Designing a minibinder for subtilisin inhibitor 1

How does a helical protein grip a loop that mixes oily side chains with negative charges? This site on subtilisin inhibitor 1, from flowering plants, poses that problem: a binder must cover hydrophobic surface while leaving polar groups with water or a new partner. All structures and binding effects described here are computed predictions, not experimental measurements.

The target sequence is: MATGGPSAAGAGAAAAAPKDSWPELVGMSSEEAKKKIKEDKPGVDVQVVPADAFVTMDYNTGRVRVFVDSNDKVARAPRIG

The starting binder, 74 residues long, is: SYEAVERAVVREIERFIRFIKRAGASPRTVRLAEAAFAKWLKEGRTNPSGAGLVREFLNLRRQVVARVEAELAQ

A model of the two together, with the target as the first chain:
Amino acid sequence: MATGGPSAAGAGAAAAAPKDSWPELVGMSSEEAKKKIKEDKPGVDVQVVPADAFVTMDYNTGRVRVFVDSNDKVARAPRIG
Amino acid sequence: SYEAVERAVVREIERFIRFIKRAGASPRTVRLAEAAFAKWLKEGRTNPSGAGLVREFLNLRRQVVARVEAELAQ
């Protein structure tokens, strides 16, 4: 069937997969990013860190690190982990 | 004991920080390393065993070494 185009919108809505990254927050302030992450995932531990910080290599499903540049702008997409 | 391993790891962190300073690590890299180890010891440990503590230390140490090597190669 070559008619996948019309149903893509419905499939997209049904794919409310758990959000695990926030690429839309790049360039936002840490405060705005923290607020939006907490709205999407209440109770998650949001850690704001310098973009060049050393961090542990563990995987933590209850944590989102927000790496910020020297202007307090999100430097890369926050993600669960 | 876990406490004995913990004390040994703390001593190794201090020795490692002195080493990277002598090797020529930038002041910012030294500060970031110190902050990462301090935060890890205070609140970032995930494994209650002595072996886990050493592994976590070595993972952070590896990151710092890589950064210092890149700085010195400039």

Initially, Thr29, Leu32, Ala33 and Ala36 on binder helix 2 join Leu60, Gln63, Val64 and Arg67 on helix 3 around target Phe54. Each round mutates the best design so far, called the parent, and all mutations belong to the binder.

What happens on changing Arg28 to Ile and Ala33 to Arg? The pair is predicted to diminish binding greatly. Ile cannot keep Arg28's salt bridge to target Asp52, and the new Arg puts bulk and charge beside target Phe54. Either could matter, but no reliable complex emerges to distinguish them.

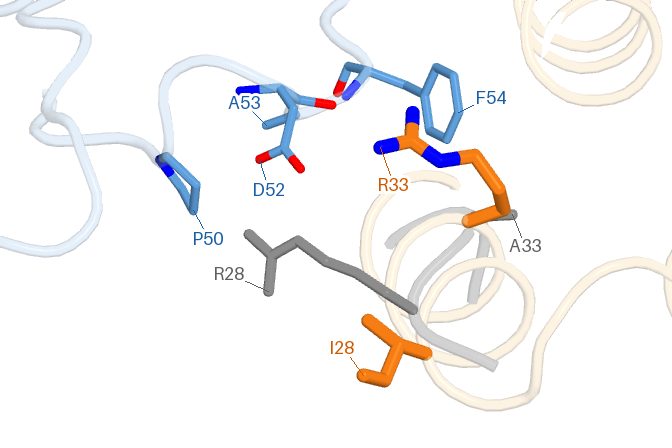
Arg28 to Ile and Ala33 to Arg are overlaid on the parent's pose near target Asp52 and Phe54, with old side chains gray, new ones orange and target residues blue. Only one of the repeated predictions is pictured each time, with dashes for its possible hydrogen bonds; the text counts only contacts that most of the models share.

What about Arg28 to Lys with Ala36 to Val? This is computed to be strongly unfavorable. The binding geometry is uncertain, but Lys may hold target Asp52 less well, and branched Val may crowd target Phe54 where Ala fits.

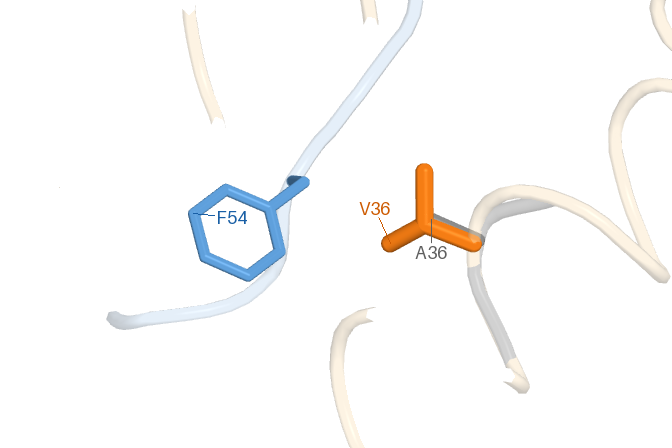
Ala36 to Val is overlaid on the parent's pose beside target Phe54.

How do Lys39 to Gln and Pro48 to Leu fare? They are expected to enhance affinity greatly, and this variant becomes the parent. On helix 2, Lys39 only grazes target Gln47 and Val49, whereas neutral Gln settles against Gln47. Binder Leu32 gains contact with target Pro50, and binder Glu43 hydrogen-bonds to target Gln47, despite approaching the target's negative Asp45. Loop position 48 makes no lasting contact before or after, yet replacing proline could relax the backbone, so neither mutation earns sole credit.

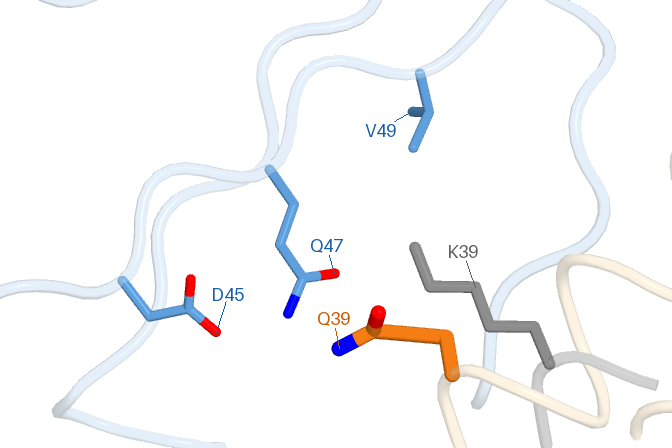
Lys39 to Gln appears with target Asp45, Gln47 and Val49.

What follows from Ala33 to Trp and Val64 to Tyr? The variant is predicted to bind far more weakly. Both original side chains touch target Phe54, and large rings may overfill that space, though the model cannot place this binder confidently.

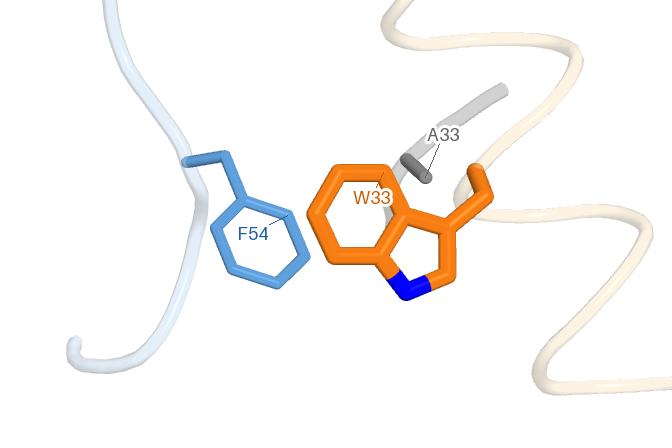
Ala33 to Trp is superimposed on the parent's pose beside target Phe54.

And Leu32 to Phe with Leu60 to Phe? These are predicted to be highly deleterious. Leu32 normally covers target Pro50, Asp52 and Phe54, while Leu60 spans target Phe54 through Thr56. Rigid rings may follow these surfaces poorly, although there is no dependable structure to check.

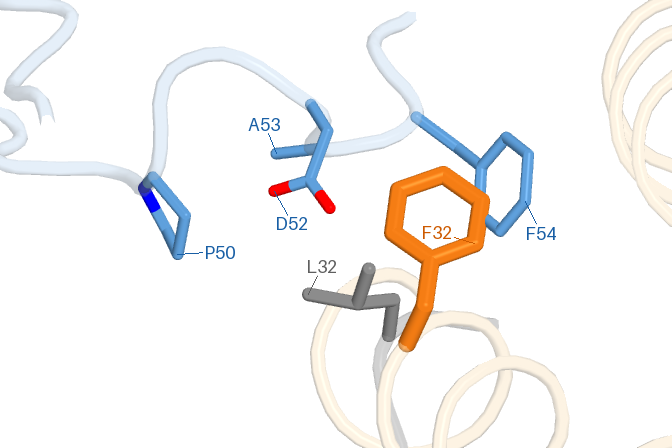
Leu32 to Phe is overlaid on the parent's pose near target Pro50, Asp52 and Phe54.

What do Glu43 to Leu and Leu60 to Met do? They are expected to reduce affinity sharply. Glu43, on helix 2, offers a hydrogen bond to target Gln47 and a salt bridge to target Arg63, which Leu cannot replace. Met60 keeps target Phe54 and Thr56 but loses Val55. Binder Gln39 also leaves target Gln47, suggesting that helix 2 loosens from the target's strand.

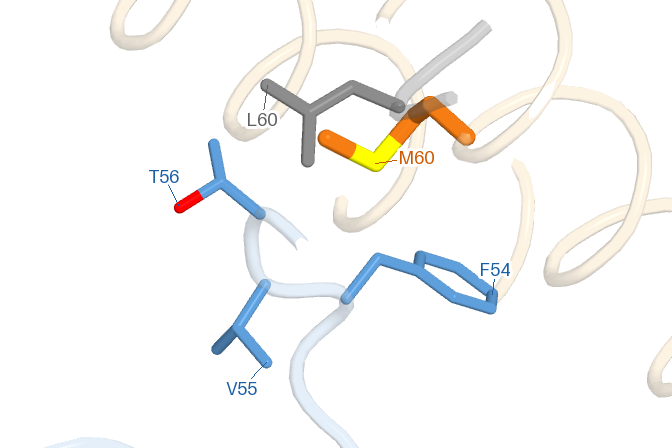
Leu60 to Met appears beside target Phe54, Val55 and Thr56.

How does the design respond to Gln63 to Tyr and Arg67 to Phe? The change is computed to be very unfavorable. The parent's side chains hydrogen-bond to the target backbone at Val55 and Asp52, respectively. Aromatic replacements probably forfeit those bonds, but their placement is unresolved.

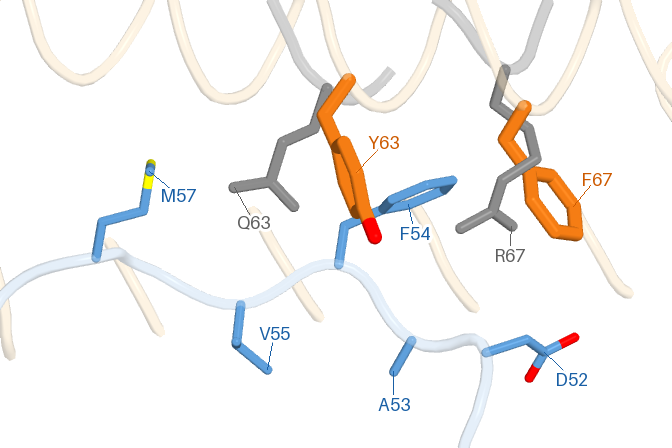
Gln63 to Tyr and Arg67 to Phe appear with target Asp52, Phe54 and Val55.

What if the mutations are Ala36 to Thr and Gln63 to Met? Much weaker binding is predicted. Thr36 adds a hydrogen bond to the backbone of target Phe54, but Met63 loses the one to target Val55 and hardly meets the loop. Binder Ala33 and Leu60 also lose Phe54, so the new bond seems insufficient to offset disturbed packing.

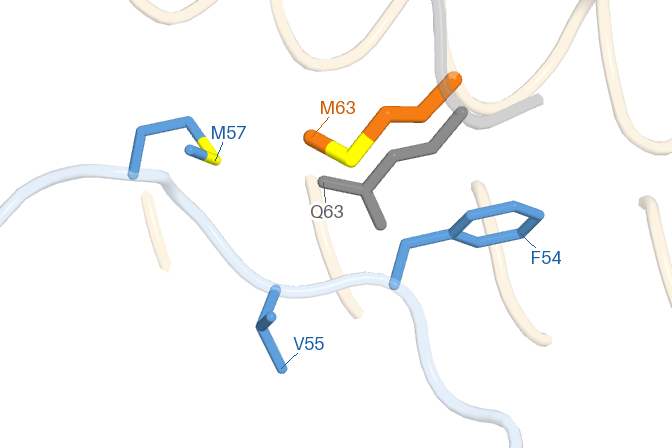
Gln63 to Met is shown near target Phe54, Val55 and Met57.

Where do Gln39 to Asn and Arg67 to Met lead? They are predicted to diminish binding severely. No trustworthy arrangement results, but shorter Asn may miss target Gln47, and the Met side chain cannot donate Arg's hydrogen bond to the backbone of target Asp52.

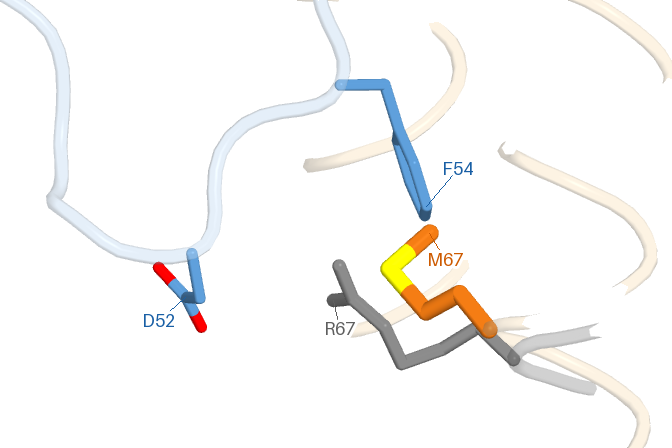
Arg67 to Met is overlaid on the parent's pose near target Asp52 and Phe54.

What comes of Ala33 to Leu and Asn59 to Val? This pair is expected to reduce affinity. Position 33 still touches target Phe54, and position 59, on helix 3, still touches target Met57, so the contacts leave the decline unexplained.

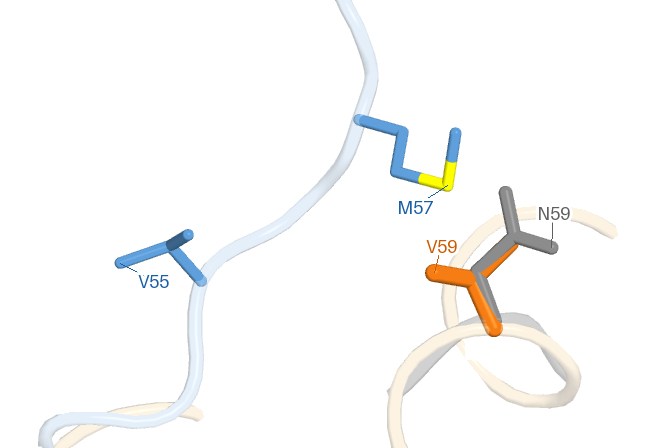
Asn59 to Val appears with target Val55 and Met57.

How about Leu60 to His with Arg67 to Leu? The combination is predicted to be strongly deleterious. His brings polarity to the hydrophobic patch around target Phe54, and Leu cannot bond to the backbone of target Asp52. Without a credible complex, both explanations remain inferences.

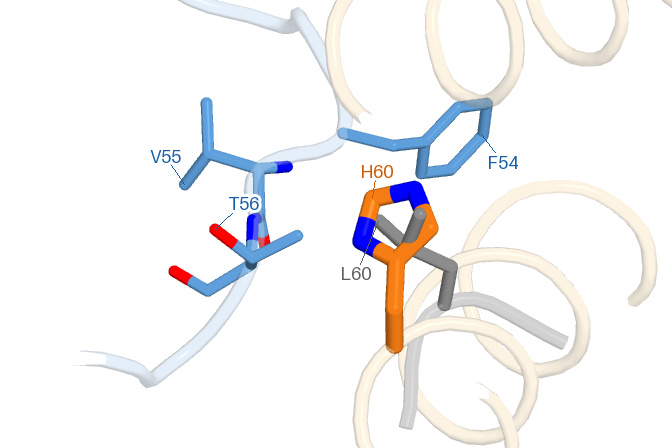
Leu60 to His is superimposed on the parent's pose near target Phe54, Val55 and Thr56.

What results from Gln39 to Glu and Gln63 to Val? This binder is predicted to bind much more weakly. Glu39 loses its hold on target Gln47, perhaps repelled by the target's nearby Asp45, and binder Glu43 loses its hydrogen bond to Gln47. Val63 still touches target Phe54 but has no polar group for the backbone of target Val55.

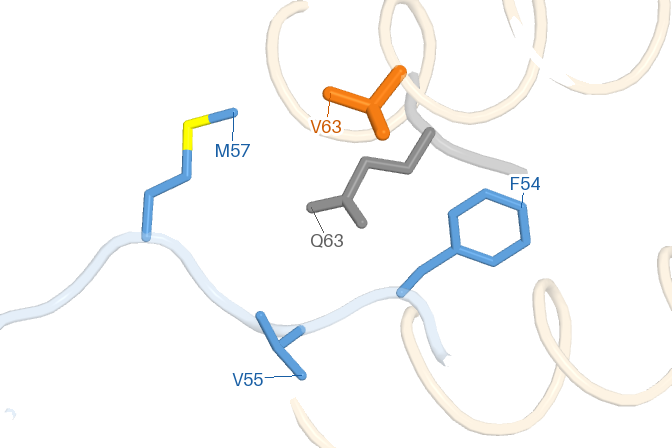
Gln63 to Val appears with target Phe54, Val55 and Met57.

What is the effect of Leu60 to Arg and Val64 to Ser? They are expected to reduce affinity steeply. Charged and small polar side chains replace hydrocarbon against target Phe54, plausibly dismantling its oily seat, though the new geometry is uncertain.

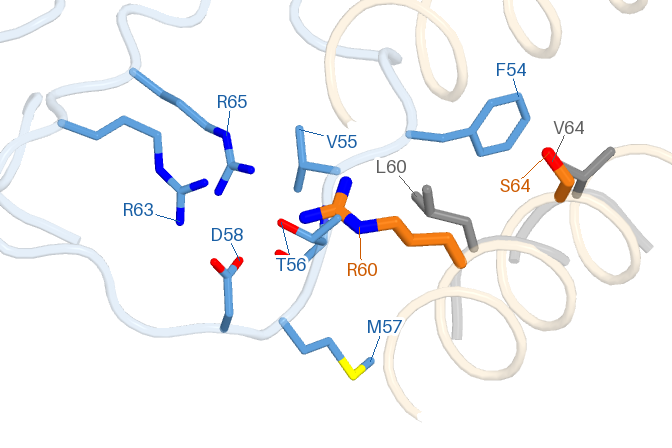
Leu60 to Arg and Val64 to Ser are overlaid on the parent's pose near target Phe54, Val55 and Thr56.

How do Glu43 to Tyr and Glu56 to Asn compare with the parent? They are computed to be highly unfavorable. Tyr43 gives up the bonds to target Gln47 and Arg63. On helix 3, Glu56 hydrogen-bonds to the backbone of target Met57 and Asp58 despite the latter's like charge, whereas shorter Asn only brushes target Thr56. The loss of both polar anchors probably explains the result.

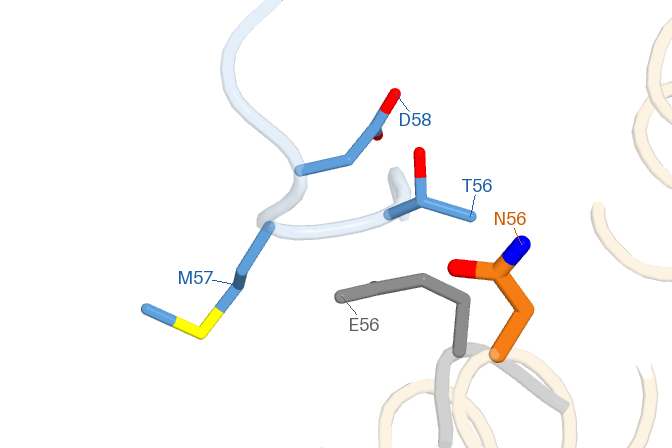
Glu56 to Asn is shown beside target Thr56, Met57 and Asp58.

And if Arg28 to Lys accompanies Ala33 to Val? The pair is predicted to diminish binding greatly. Lys retains the salt bridge to target Asp52, and Val still meets target Phe54, so the contacts offer no clear cause.

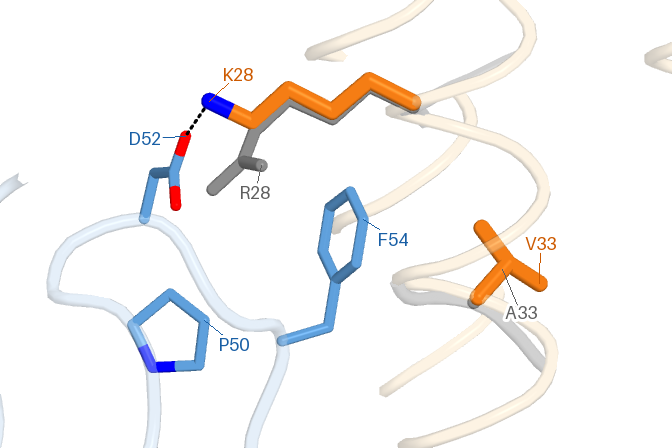
Arg28 to Lys and Ala33 to Val appear with target Pro50, Asp52 and Phe54.

What do Leu32 to Met and Glu56 to Thr bring? They are predicted to be deleterious. Met32 trades target Pro50 for Ala53, and binder Arg67 gains a salt bridge to target Asp52. The new Thr, however, loses the backbone bonds to target Met57 and Asp58, which may outweigh that gain.

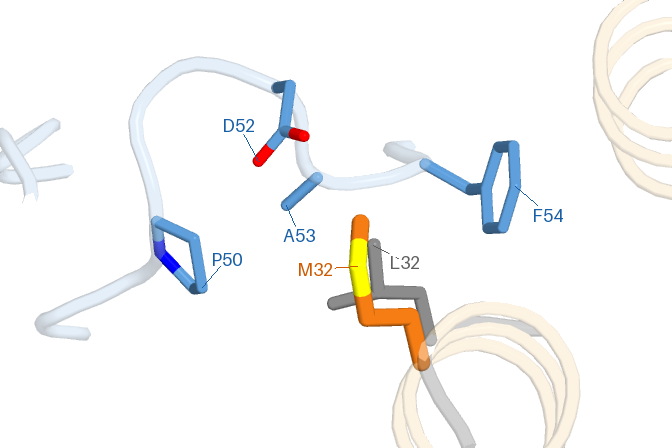
Leu32 to Met is shown near target Pro50, Asp52, Ala53 and Phe54.

How does Arg28 to Lys fare alongside Asn59 to Ser? The variant is predicted to bind more weakly. The salt bridge to target Asp52 survives, but smaller Ser scarcely reaches target Met57, and binder Glu56 loses its bond to that residue's backbone. A looser hold there may be responsible, though Lys could contribute.

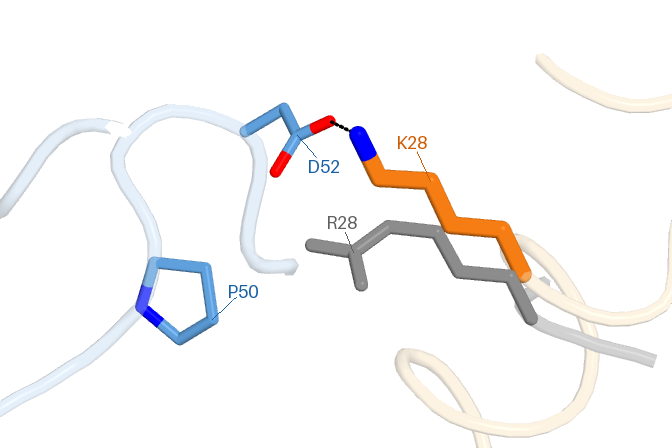
Arg28 to Lys appears beside target Pro50 and Asp52.

What happens with Arg28 to Asn and Gln63 to Asp? This is computed to be unfavorable. A neutral hydrogen bond replaces the salt bridge to target Asp52, while Asp63 keeps target Phe54 but loses the backbone bond to target Val55. Asp is shorter than Gln and lacks its amide donor, which likely explains that loss.

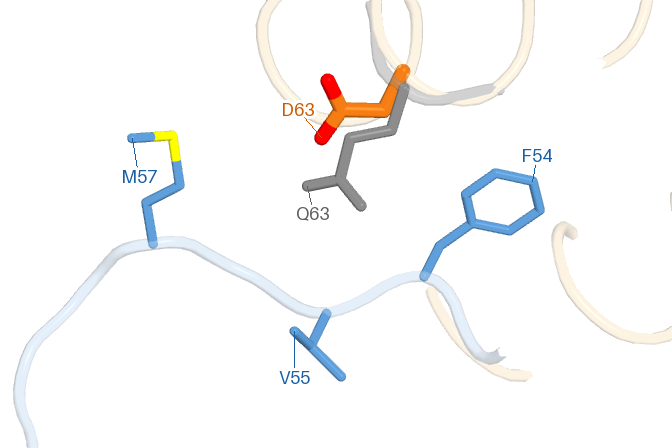
Gln63 to Asp is shown with target Phe54, Val55 and Met57.

What about Trp40 to Leu with Val64 to Ile? They are predicted to boost binding, and both are carried forward. On helix 2, Leu40 keeps Trp's contact with target Thr56 but releases target Asp58, which binder Leu48 now touches. Ile64 stays against target Phe54, while binder Ala33 loses that contact. Smaller Leu may let the binder's loop approach, and Ile's extra carbon may fit the ring better, but their effects cannot be separated.

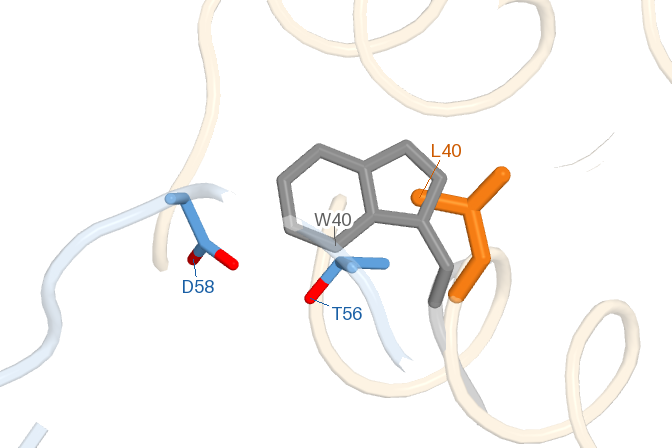
Trp40 to Leu appears beside target Thr56 and Asp58.

The best design overall combines Lys39 to Gln, Trp40 to Leu, Pro48 to Leu and Val64 to Ile. It is predicted to bind far more tightly than the start, with a confidently modelled interface.

Its sequence is: SYEAVERAVVREIERFIRFIKRAGASPRTVRLAEAAFAQLLKEGRTNLSGAGLVREFLNLRRQIVARVEAELAQ

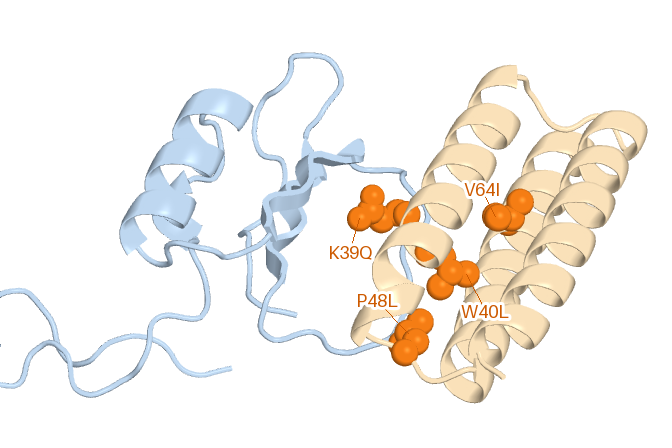
The whole final complex is shown with the target pale blue, the binder pale orange and the side chains that differ from the start as orange spheres.

What, then, does this target want? The predictions favor a close-fitting seat for target Phe54, built from binder Leu32, Leu60 and Ile64 with Thr29 and small Ala36, and with Ala kept at 33. Around it, they favor long polar side chains on the binder: Arg28 for target Asp52, Gln39 for target Gln47, Glu43 for target Gln47 and Arg63, and Glu56, Gln63 and Arg67 for the target loop's backbone. Binder Leu40, Asn59 and Leu48 cover target Thr56, Met57 and Asp58, respectively.

Because mutations come in pairs, each positional preference is an inference. Still, the predictions argue against placing aromatic bulk or charge in the seat for target Phe54, enlarging the binder's alanines beside it, and making the polar anchors shorter or oily.